The target is an archaeal FAD synthase, possibly a single domain of it.

Target sequence: MQTVMVAGTFDVLHKGHEFFLKEAKKHGTRLVVIVARDESVERFKGRKPLYSEQARVDALRKLGIADEAMLGHKGDIFEVIGEVKPDIICLGYDQRVGEEELAKELKRRNIPARVVRLPSHEPHIYKSSKLRPSSVP

Starting minibinder sequence: SEELEEEIKRFLLMIDLAKKFGVGLSTAENWRRTRRTLYRFLPIAPPYLRRAIREELEVFDAQVAKFDAEEAQQ

Folding the sequences together gives this model.
Amino acid sequence: MQTVMVAGTFDVLHKGHEFFLKEAKKHGTRLVVIVARDESVERFKGRKPLYSEQARVDALRKLGIADEAMLGHKGDIFEVIGEVKPDIICLGYDQRVGEEELAKELKRRNIPARVVRLPSHEPHIYKSSKLRPSSVP
Amino acid sequence: SEELEEEIKRFLLMIDLAKKFGVGLSTAENWRRTRRTLYRFLPIAPPYLRRAIREELEVFDAQVAKFDAEEAQQ
């Protein structure tokens, strides 16, 4: 069994969310989605989501791609990781920081999870980026 | 120093995880402490980290101002 974990707001589900979840599911046999709480979204974004956190969880369950959807915790963020025990944590393509640093922090905490960045839902743009290695000066 | 850069990166990571998982930073004091730490790091951070710190401070300044206004109206 390979457990994959993703996180996000998932306010109004659309094809981009479906693509993201399907790509994450390819990495394992069990996909767990962590849904951001209403108060956290409002504090970071300055406005409430259109749907309540429970409605967002319910919509993900109805969509049927993820095996499990649950709310994030108010406390230690690694408590969720400890409960889910993911083998893989997937990040969205637009996450500029955190991939390498998250992997280091997981290792520091003796958590044997890999970090994987998923492709964009706009394949033609994503494909162009992949043909030009970023490490070439 | 290398230790300082790693400390700043870890701190920024924790903020990003709080955003992404929708957890943590649950009290006004958590937000005020985080804001103070970001301001402490800003003048000593290498340039490539300063931009990230400034972006976070925009959010934290706004939210702490909201907390201050709420407390003034108790």

Every structure here is computed rather than measured, as is every gain, loss or lack of change in binding.

Round 1 makes the swaps L17Q/K19F/V23K. In the binder's first helix, L17 rests against target I77, F78 and L102, and K19 against target F44, while V23, in the following loop, meets target G72, H73 and I77. Computed binding goes down sharply, and the model cannot place the variant with confidence. Putting polar side chains against hydrophobic ones at 17 and 23 is a plausible cause, though no swap can be singled out.

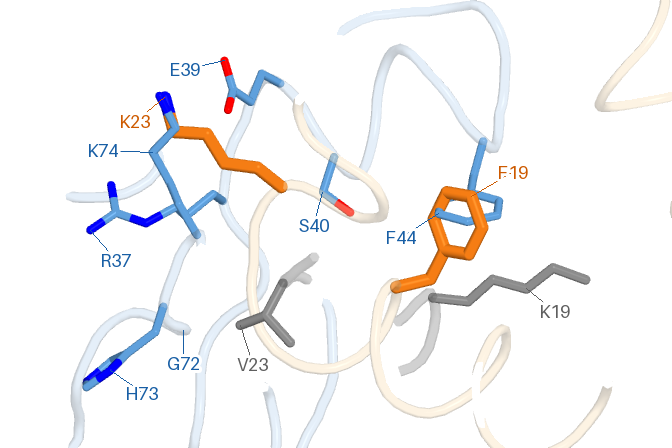
V23K and K19F, overlaid on the earlier pose near target F44, G72 and H73, with old side chains gray, new ones orange and target residues blue. Only one of the repeated predictions is pictured each time, with dashes for its possible hydrogen bonds; only those that persist from model to model count as bonds in the text.

Round 2 returns to the starting design with R10A. This first-helix arginine forms a salt bridge with target E105 and lies near the like-charged target R108. The variant is a far poorer predicted binder, with no reliable pose. Alanine cannot pair with E105, which suggests that the bridge is worth more than the nearby repulsion costs.

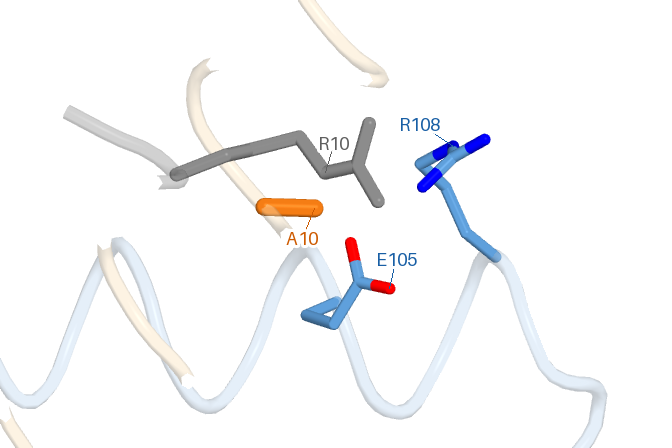
R10A beside target E105 and R108.

Round 3 reverses a charge in the binder's third helix with K66E, where the lysine has no consistent contact with the target. The design is much less likely to bind, by the model, and its placement becomes uncertain. The starting contacts do not explain this.

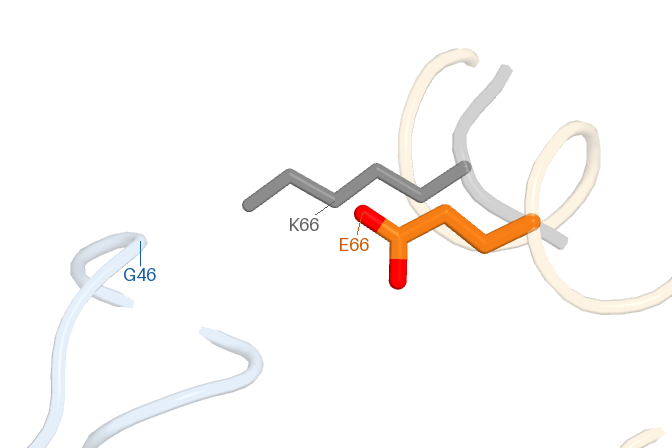
K66E, shown with target G46.

Round 4 tries E6Q/K66H. Binder E6, early in the first helix, sits near the similarly charged target E101, and K66 has no steady partner. The modelled interaction gets weaker. Q6 only brushes target E101 and K104, and H66 finds no lasting contact. Removing a repulsion evidently does not pay in this pairing, and either swap could be responsible.

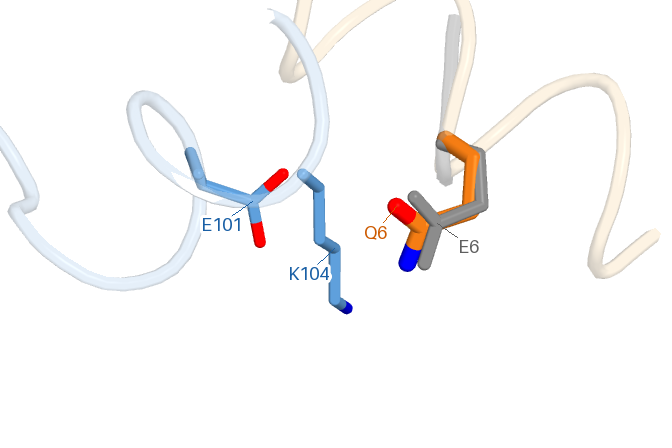
E6Q next to target E101 and K104.

Round 5 changes the first helix with R10Y/A18R/F21Y. R10 pairs with target E105, A18 lies against target F44, and F21 covers the target's strand residues M5 and A7. Computed binding falls a long way, leaving no trustworthy pose. The lost salt bridge could be enough, but arginine may also crowd F44, and a tyrosine hydroxyl may suit the nonpolar strand surface poorly.

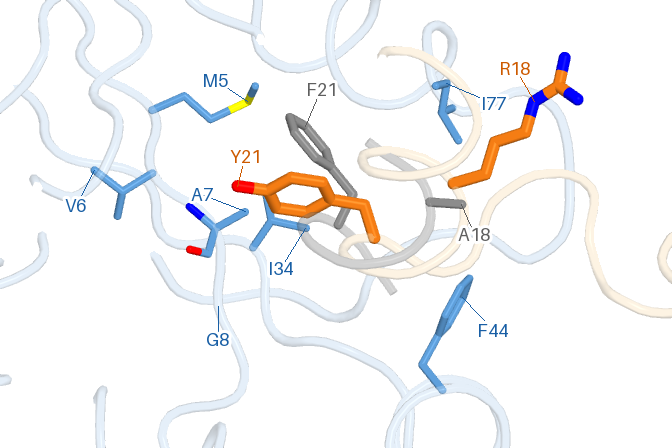
F21Y and A18R, superimposed on the earlier pose among target M5, A7, I34 and F44.

Round 6 alters the binder's loop with V23T/L25N. V23 touches target G72, H73 and I77, while L25 leans on target F44 and hydrogen-bonds to target R43 through its backbone. The result is a better predicted binder and becomes the running best. T23 keeps H73 and I77, and N25 now makes a backbone-to-backbone hydrogen bond with target K74. Binder K20 gains contact with target Q95, while binder S26 leaves K74. A more polar loop may settle better along the target's backbone, although the credit belongs to the pair.

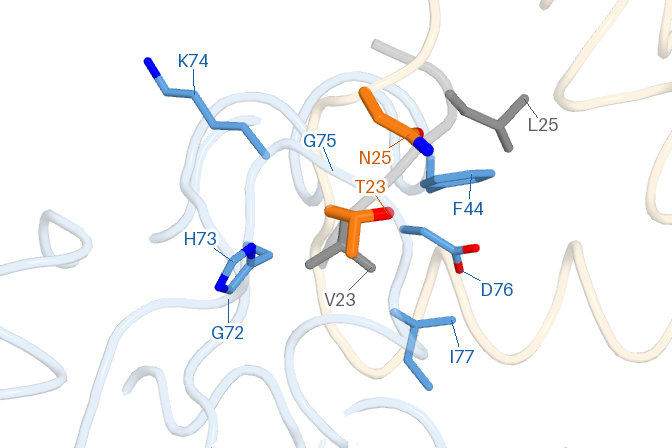
V23T and L25N by target F44, H73, K74 and I77.

Round 7 adds D16N/K19R/A52E. Binder D16 lies against target R96 and V97 and forms a salt bridge with R96. K19 rests on target F44 near the same arginine, which third-helix A52 only grazes. Computed binding goes up, and all three swaps join the running best. N16 keeps both neighbours without the bridge, R19 stays on F44, and E52 has only slight contact with R96. These contacts offer no clear reason for the gain.

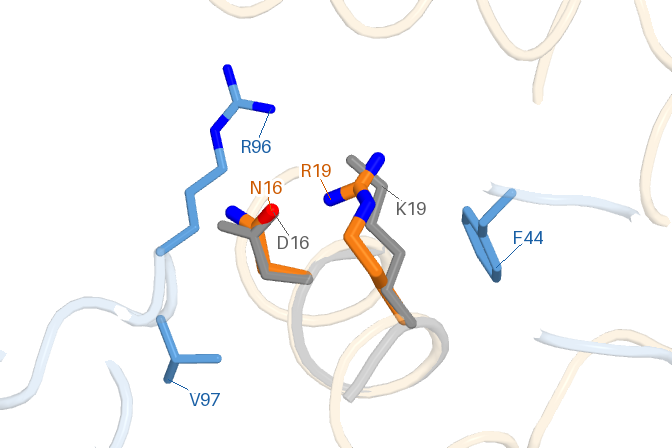
K19R and D16N with target F44, R96 and V97.

Round 8 tests L17H alone, at the binder leucine that nestles among target I77, F78, V97 and L102. The modelled interaction gets much weaker, and no dependable pose emerges. A flat, polar ring is probably a poor substitute for leucine among these hydrophobic side chains.

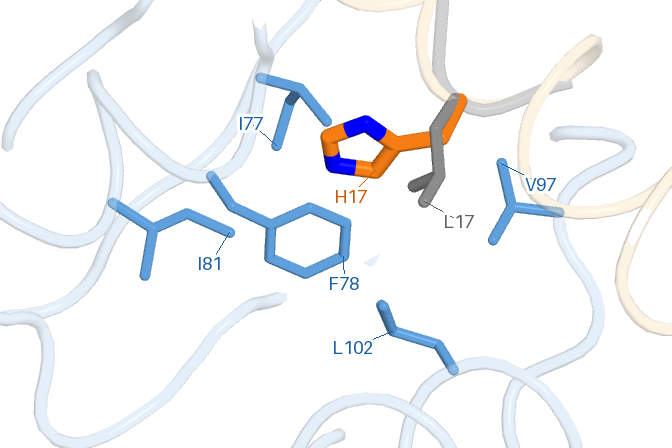
L17H, laid onto the earlier pose amid target I77, F78, V97 and L102.

Round 9 makes R19L, replacing a binder arginine that lies on target F44 and close to the positive target R96. By the model, this variant is far less likely to bind. L19 still touches F44, but binder A18 and F60 lose it, and binder K9 loses its salt bridge to target E101. A long, basic side chain may seat the helix against the aromatic ring in a way that branched leucine cannot.

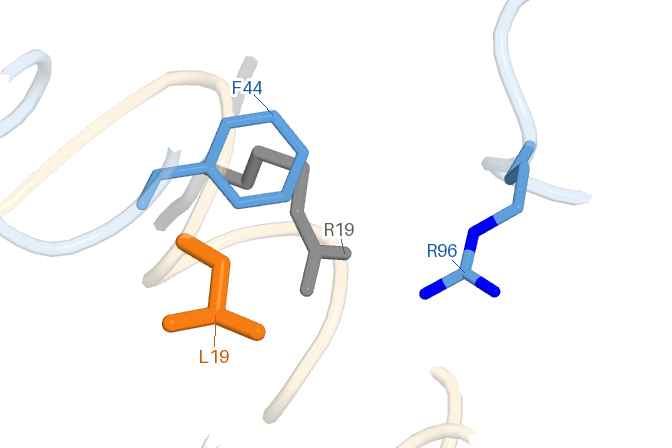
R19L near target F44 and R96.

Round 10 combines N16D/W31F. Binder N16 contacts target R96 and V97, and W31, in the second helix, lies against target R43 and F44. Computed binding drops steeply. Both new residues keep those partners, and new links appear, including a salt bridge from binder E52 to R96, though binder R10 comes away from target R108. Since earlier designs accommodate D16, the smaller ring at 31 is the likelier culprit, but it is not tested alone.

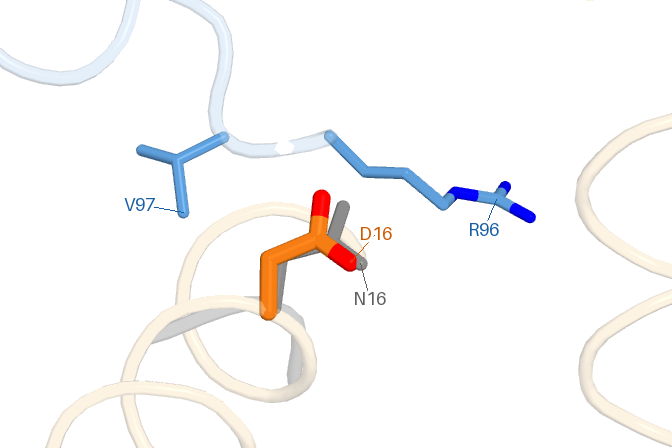
N16D alongside target R96 and V97.

Round 11 brings K9D/G22A/W31H. Binder K9 forms a salt bridge with target E101 near target K104. Loop residue G22 skims target A36, R37, S40, G72 and H73, and W31 covers target R43 and F44. The variant is a much poorer predicted binder that the model cannot dock convincingly. Aspartate would face a like charge at E101, alanine may strain the loop, and histidine offers less surface than tryptophan, so any of them could contribute.

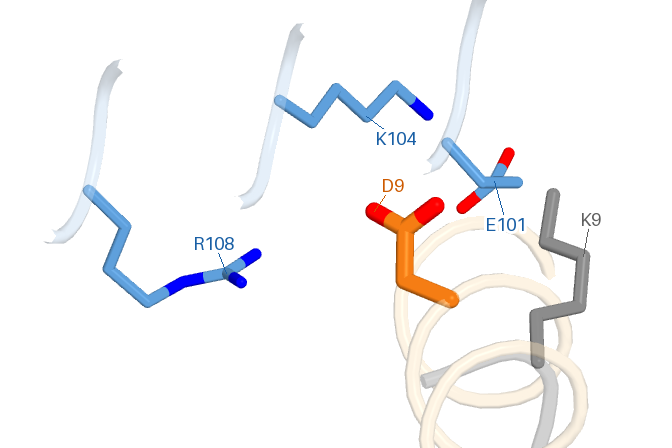
K9D, placed on the earlier pose near target E101, K104 and R108.

Round 12 applies E6N/R10D/L13A along one face of the first helix. E6 forms a salt bridge with target K104, R10 forms one with target E105, and L13 fits against target E101, L102 and E105. The modelled interaction weakens greatly, with no settled pose. Together the swaps remove both charge pairs, put an acid opposite E105 and shrink a hydrophobic contact, which probably loosens the grip on this target helix.

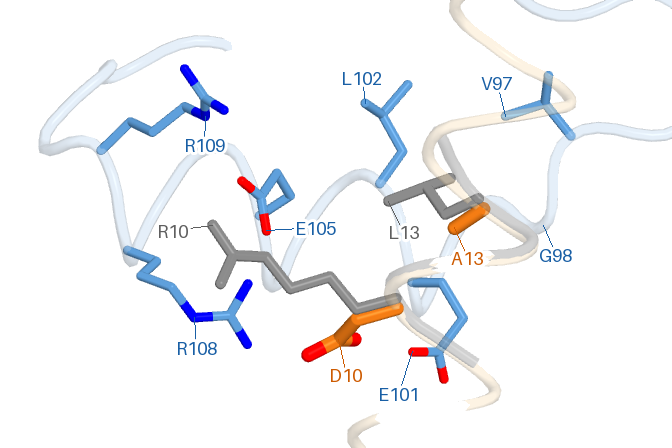
L13A and R10D, overlaid on the earlier pose facing target E101, L102, E105 and R108.

Round 13 is K20G, near the end of the first helix, where the lysine touches target A7, Q95 and V97. Computed binding stays about level, and the running best keeps K20. Glycine makes only faint contact with target A7, G8 and Q95, and binder F21 loses target I34. The lysine side chain appears to add little despite its place in the interface.

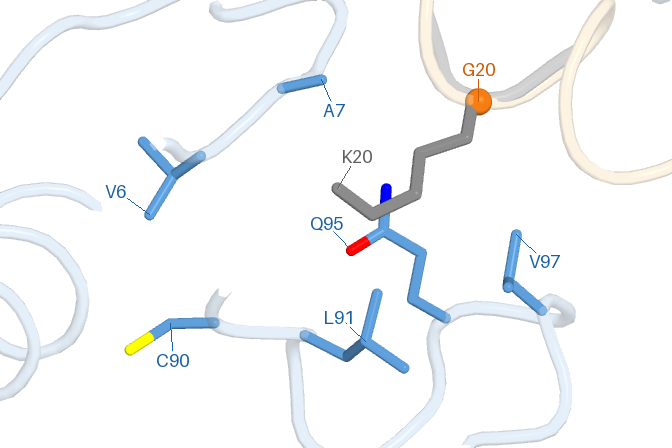
K20G with target A7, Q95 and V97.

Round 14 tries K9R/R10S/N25S. Binder K9 and R10 pair with target E101 and E105 respectively, and loop residue N25 just reaches target G75. The design is less likely to bind, by the model. R9 preserves the E101 bridge, but S10 hardly reaches E105, S25 has no steady partner, and binder E6 loses its bridge to target K104. The missing arginine at 10 is a reasonable suspect, though here a pose survives without it.

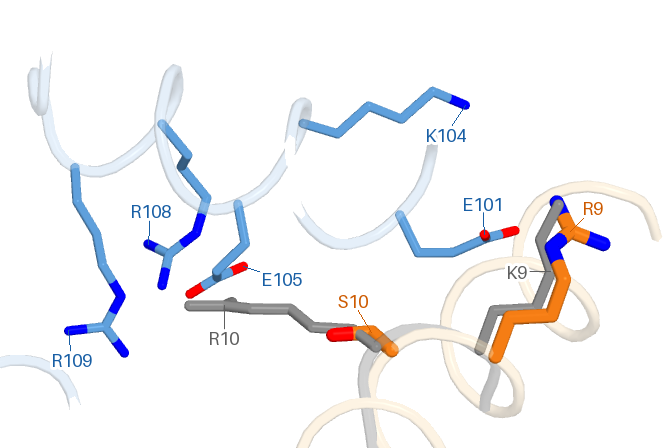
R10S and K9R opposite target E101, K104, E105 and R108.

Round 15 makes R10I/G22L/E52D. Binder R10 pairs with target E105 and lies along target R108, G22 passes lightly over the target around R37 and H73, and E52 grazes target R96. Computed binding goes down by a wide margin, and the pose is unresolved. Isoleucine cannot make the salt bridge, and leucine may be too bulky for the glycine's place in the loop, but their effects cannot be separated.

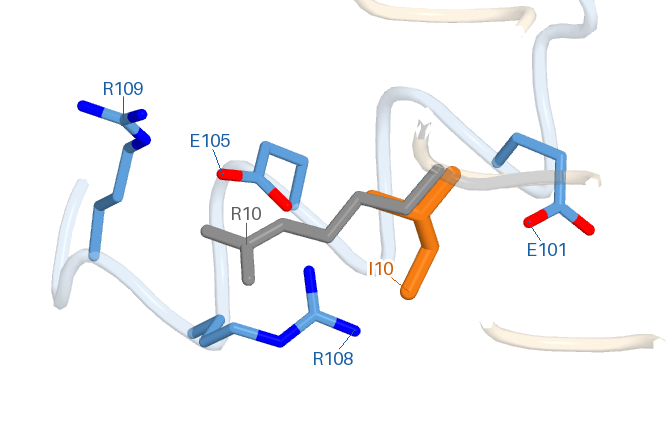
R10I, superimposed on the earlier pose by target E105, R108 and R109.

Round 16 tries L17F, again at the binder leucine surrounded by target I77, F78, V97 and L102. The outcome is a far poorer predicted binder. F17 reaches target I81 but gives up V97, while binder R10, A18 and F21 lose their packing against target R108, F44 and I77 respectively. The larger ring seems to displace the helix, implying that shape matters here as well as hydrophobicity.

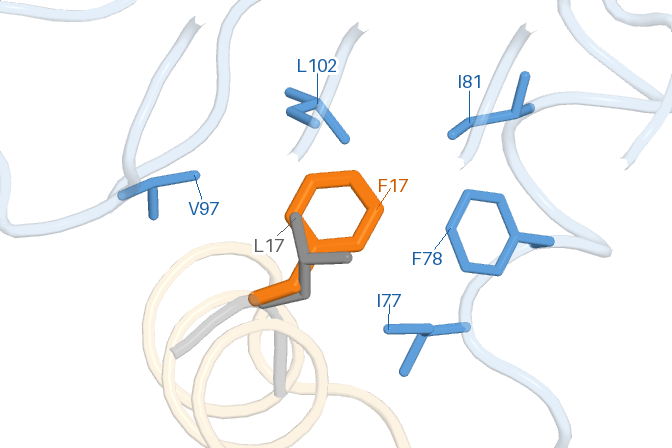
L17F among target I77, F78, I81, V97 and L102.

Round 17 introduces A62R in the third helix, where the alanine makes no consistent target contact. The modelled interaction gets stronger, and R62 enters the running best. It hydrogen-bonds to the backbone of target R43 and F44 and lies against target G46. Arginine probably has the reach to cap the exposed carbonyls at the end of this target helix, adding a contact that alanine cannot make.

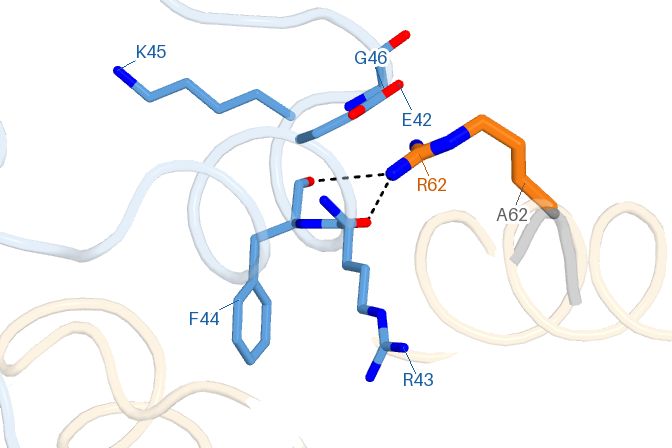
A62R beside target R43, F44 and G46.

Round 18 makes T23S in the binder's loop, where the threonine rests on target I77. Computed binding is essentially unchanged, so T23 stays. S23 only brushes target S40, H73, K74 and G75, but binder F21 gains target V80 and binder N25 gains a backbone hydrogen bond with K74. These small adjustments may offset the lost methyl group.

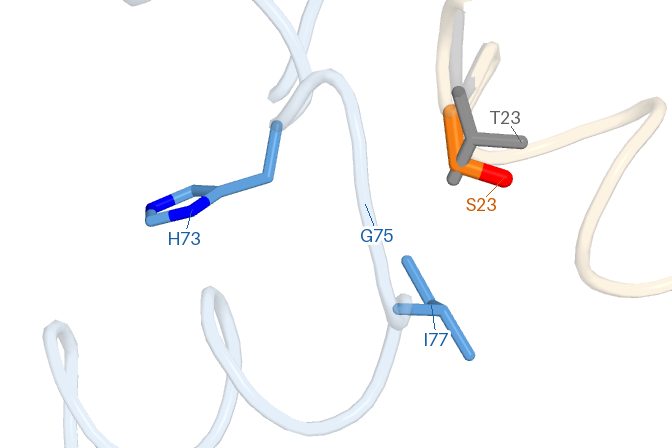
T23S near target H73, G75 and I77.

The best design overall is the one from round 17, carrying D16N/K19R/V23T/L25N/A52E/A62R. It is a far better predicted binder than the start, with a confidently modelled interface.

Final sequence: SEELEEEIKRFLLMINLARKFGTGNSTAENWRRTRRTLYRFLPIAPPYLRREIREELEVFDRQVAKFDAEEAQQ

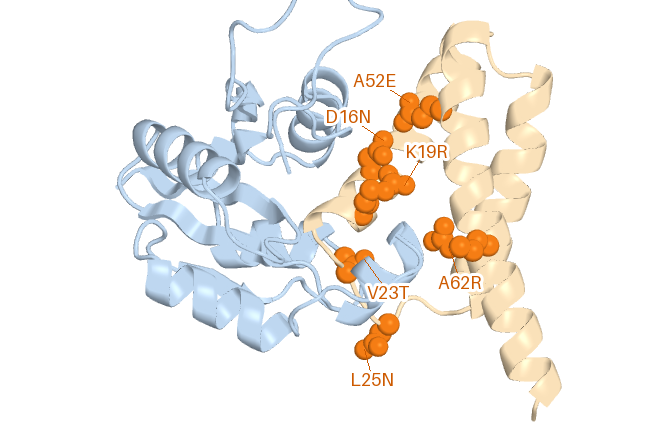
The whole final complex, with the target pale blue, the binder pale orange and side chains that differ from the start as orange spheres.

The predictions favor a hydrophobic centre on the binder's first helix, with L13, M14, L17 and F21 covering target L102, F78, I77 and the strand at M5 and A7. Position 17 has the clearest evidence: leucine suits it, and both histidine and phenylalanine are costly. Beside this centre, they favor basic residues at binder 9 and 10 facing target E101 and E105, with binder E6 opposite target K104. Every variant lacking R10 has lower computed binding, although only alanine is tested alone.

Around target R43 and F44, the model prefers a long basic side chain at binder 19 and an arginine at 62 to reach the target backbone. Binder A18, W31, V59 and F60 also enclose F44, and W31 is worth keeping, though it is only changed alongside other swaps. Binder K66 pairs with target E42 in the final model, a possible reason that glutamate fares badly there. Binder E55 and E56 pair with target R96, but their contribution is untested.

In the binder's loop, the predictions favor small or polar residues that leave room for backbone hydrogen bonds, with G22, threonine or serine at 23, and N25. The side chain at 20 appears dispensable. The swaps to avoid, by the model, are rings at 17, leucine at 19, an acid at 66 and anything that gives up the salt bridge from binder R10 to target E105.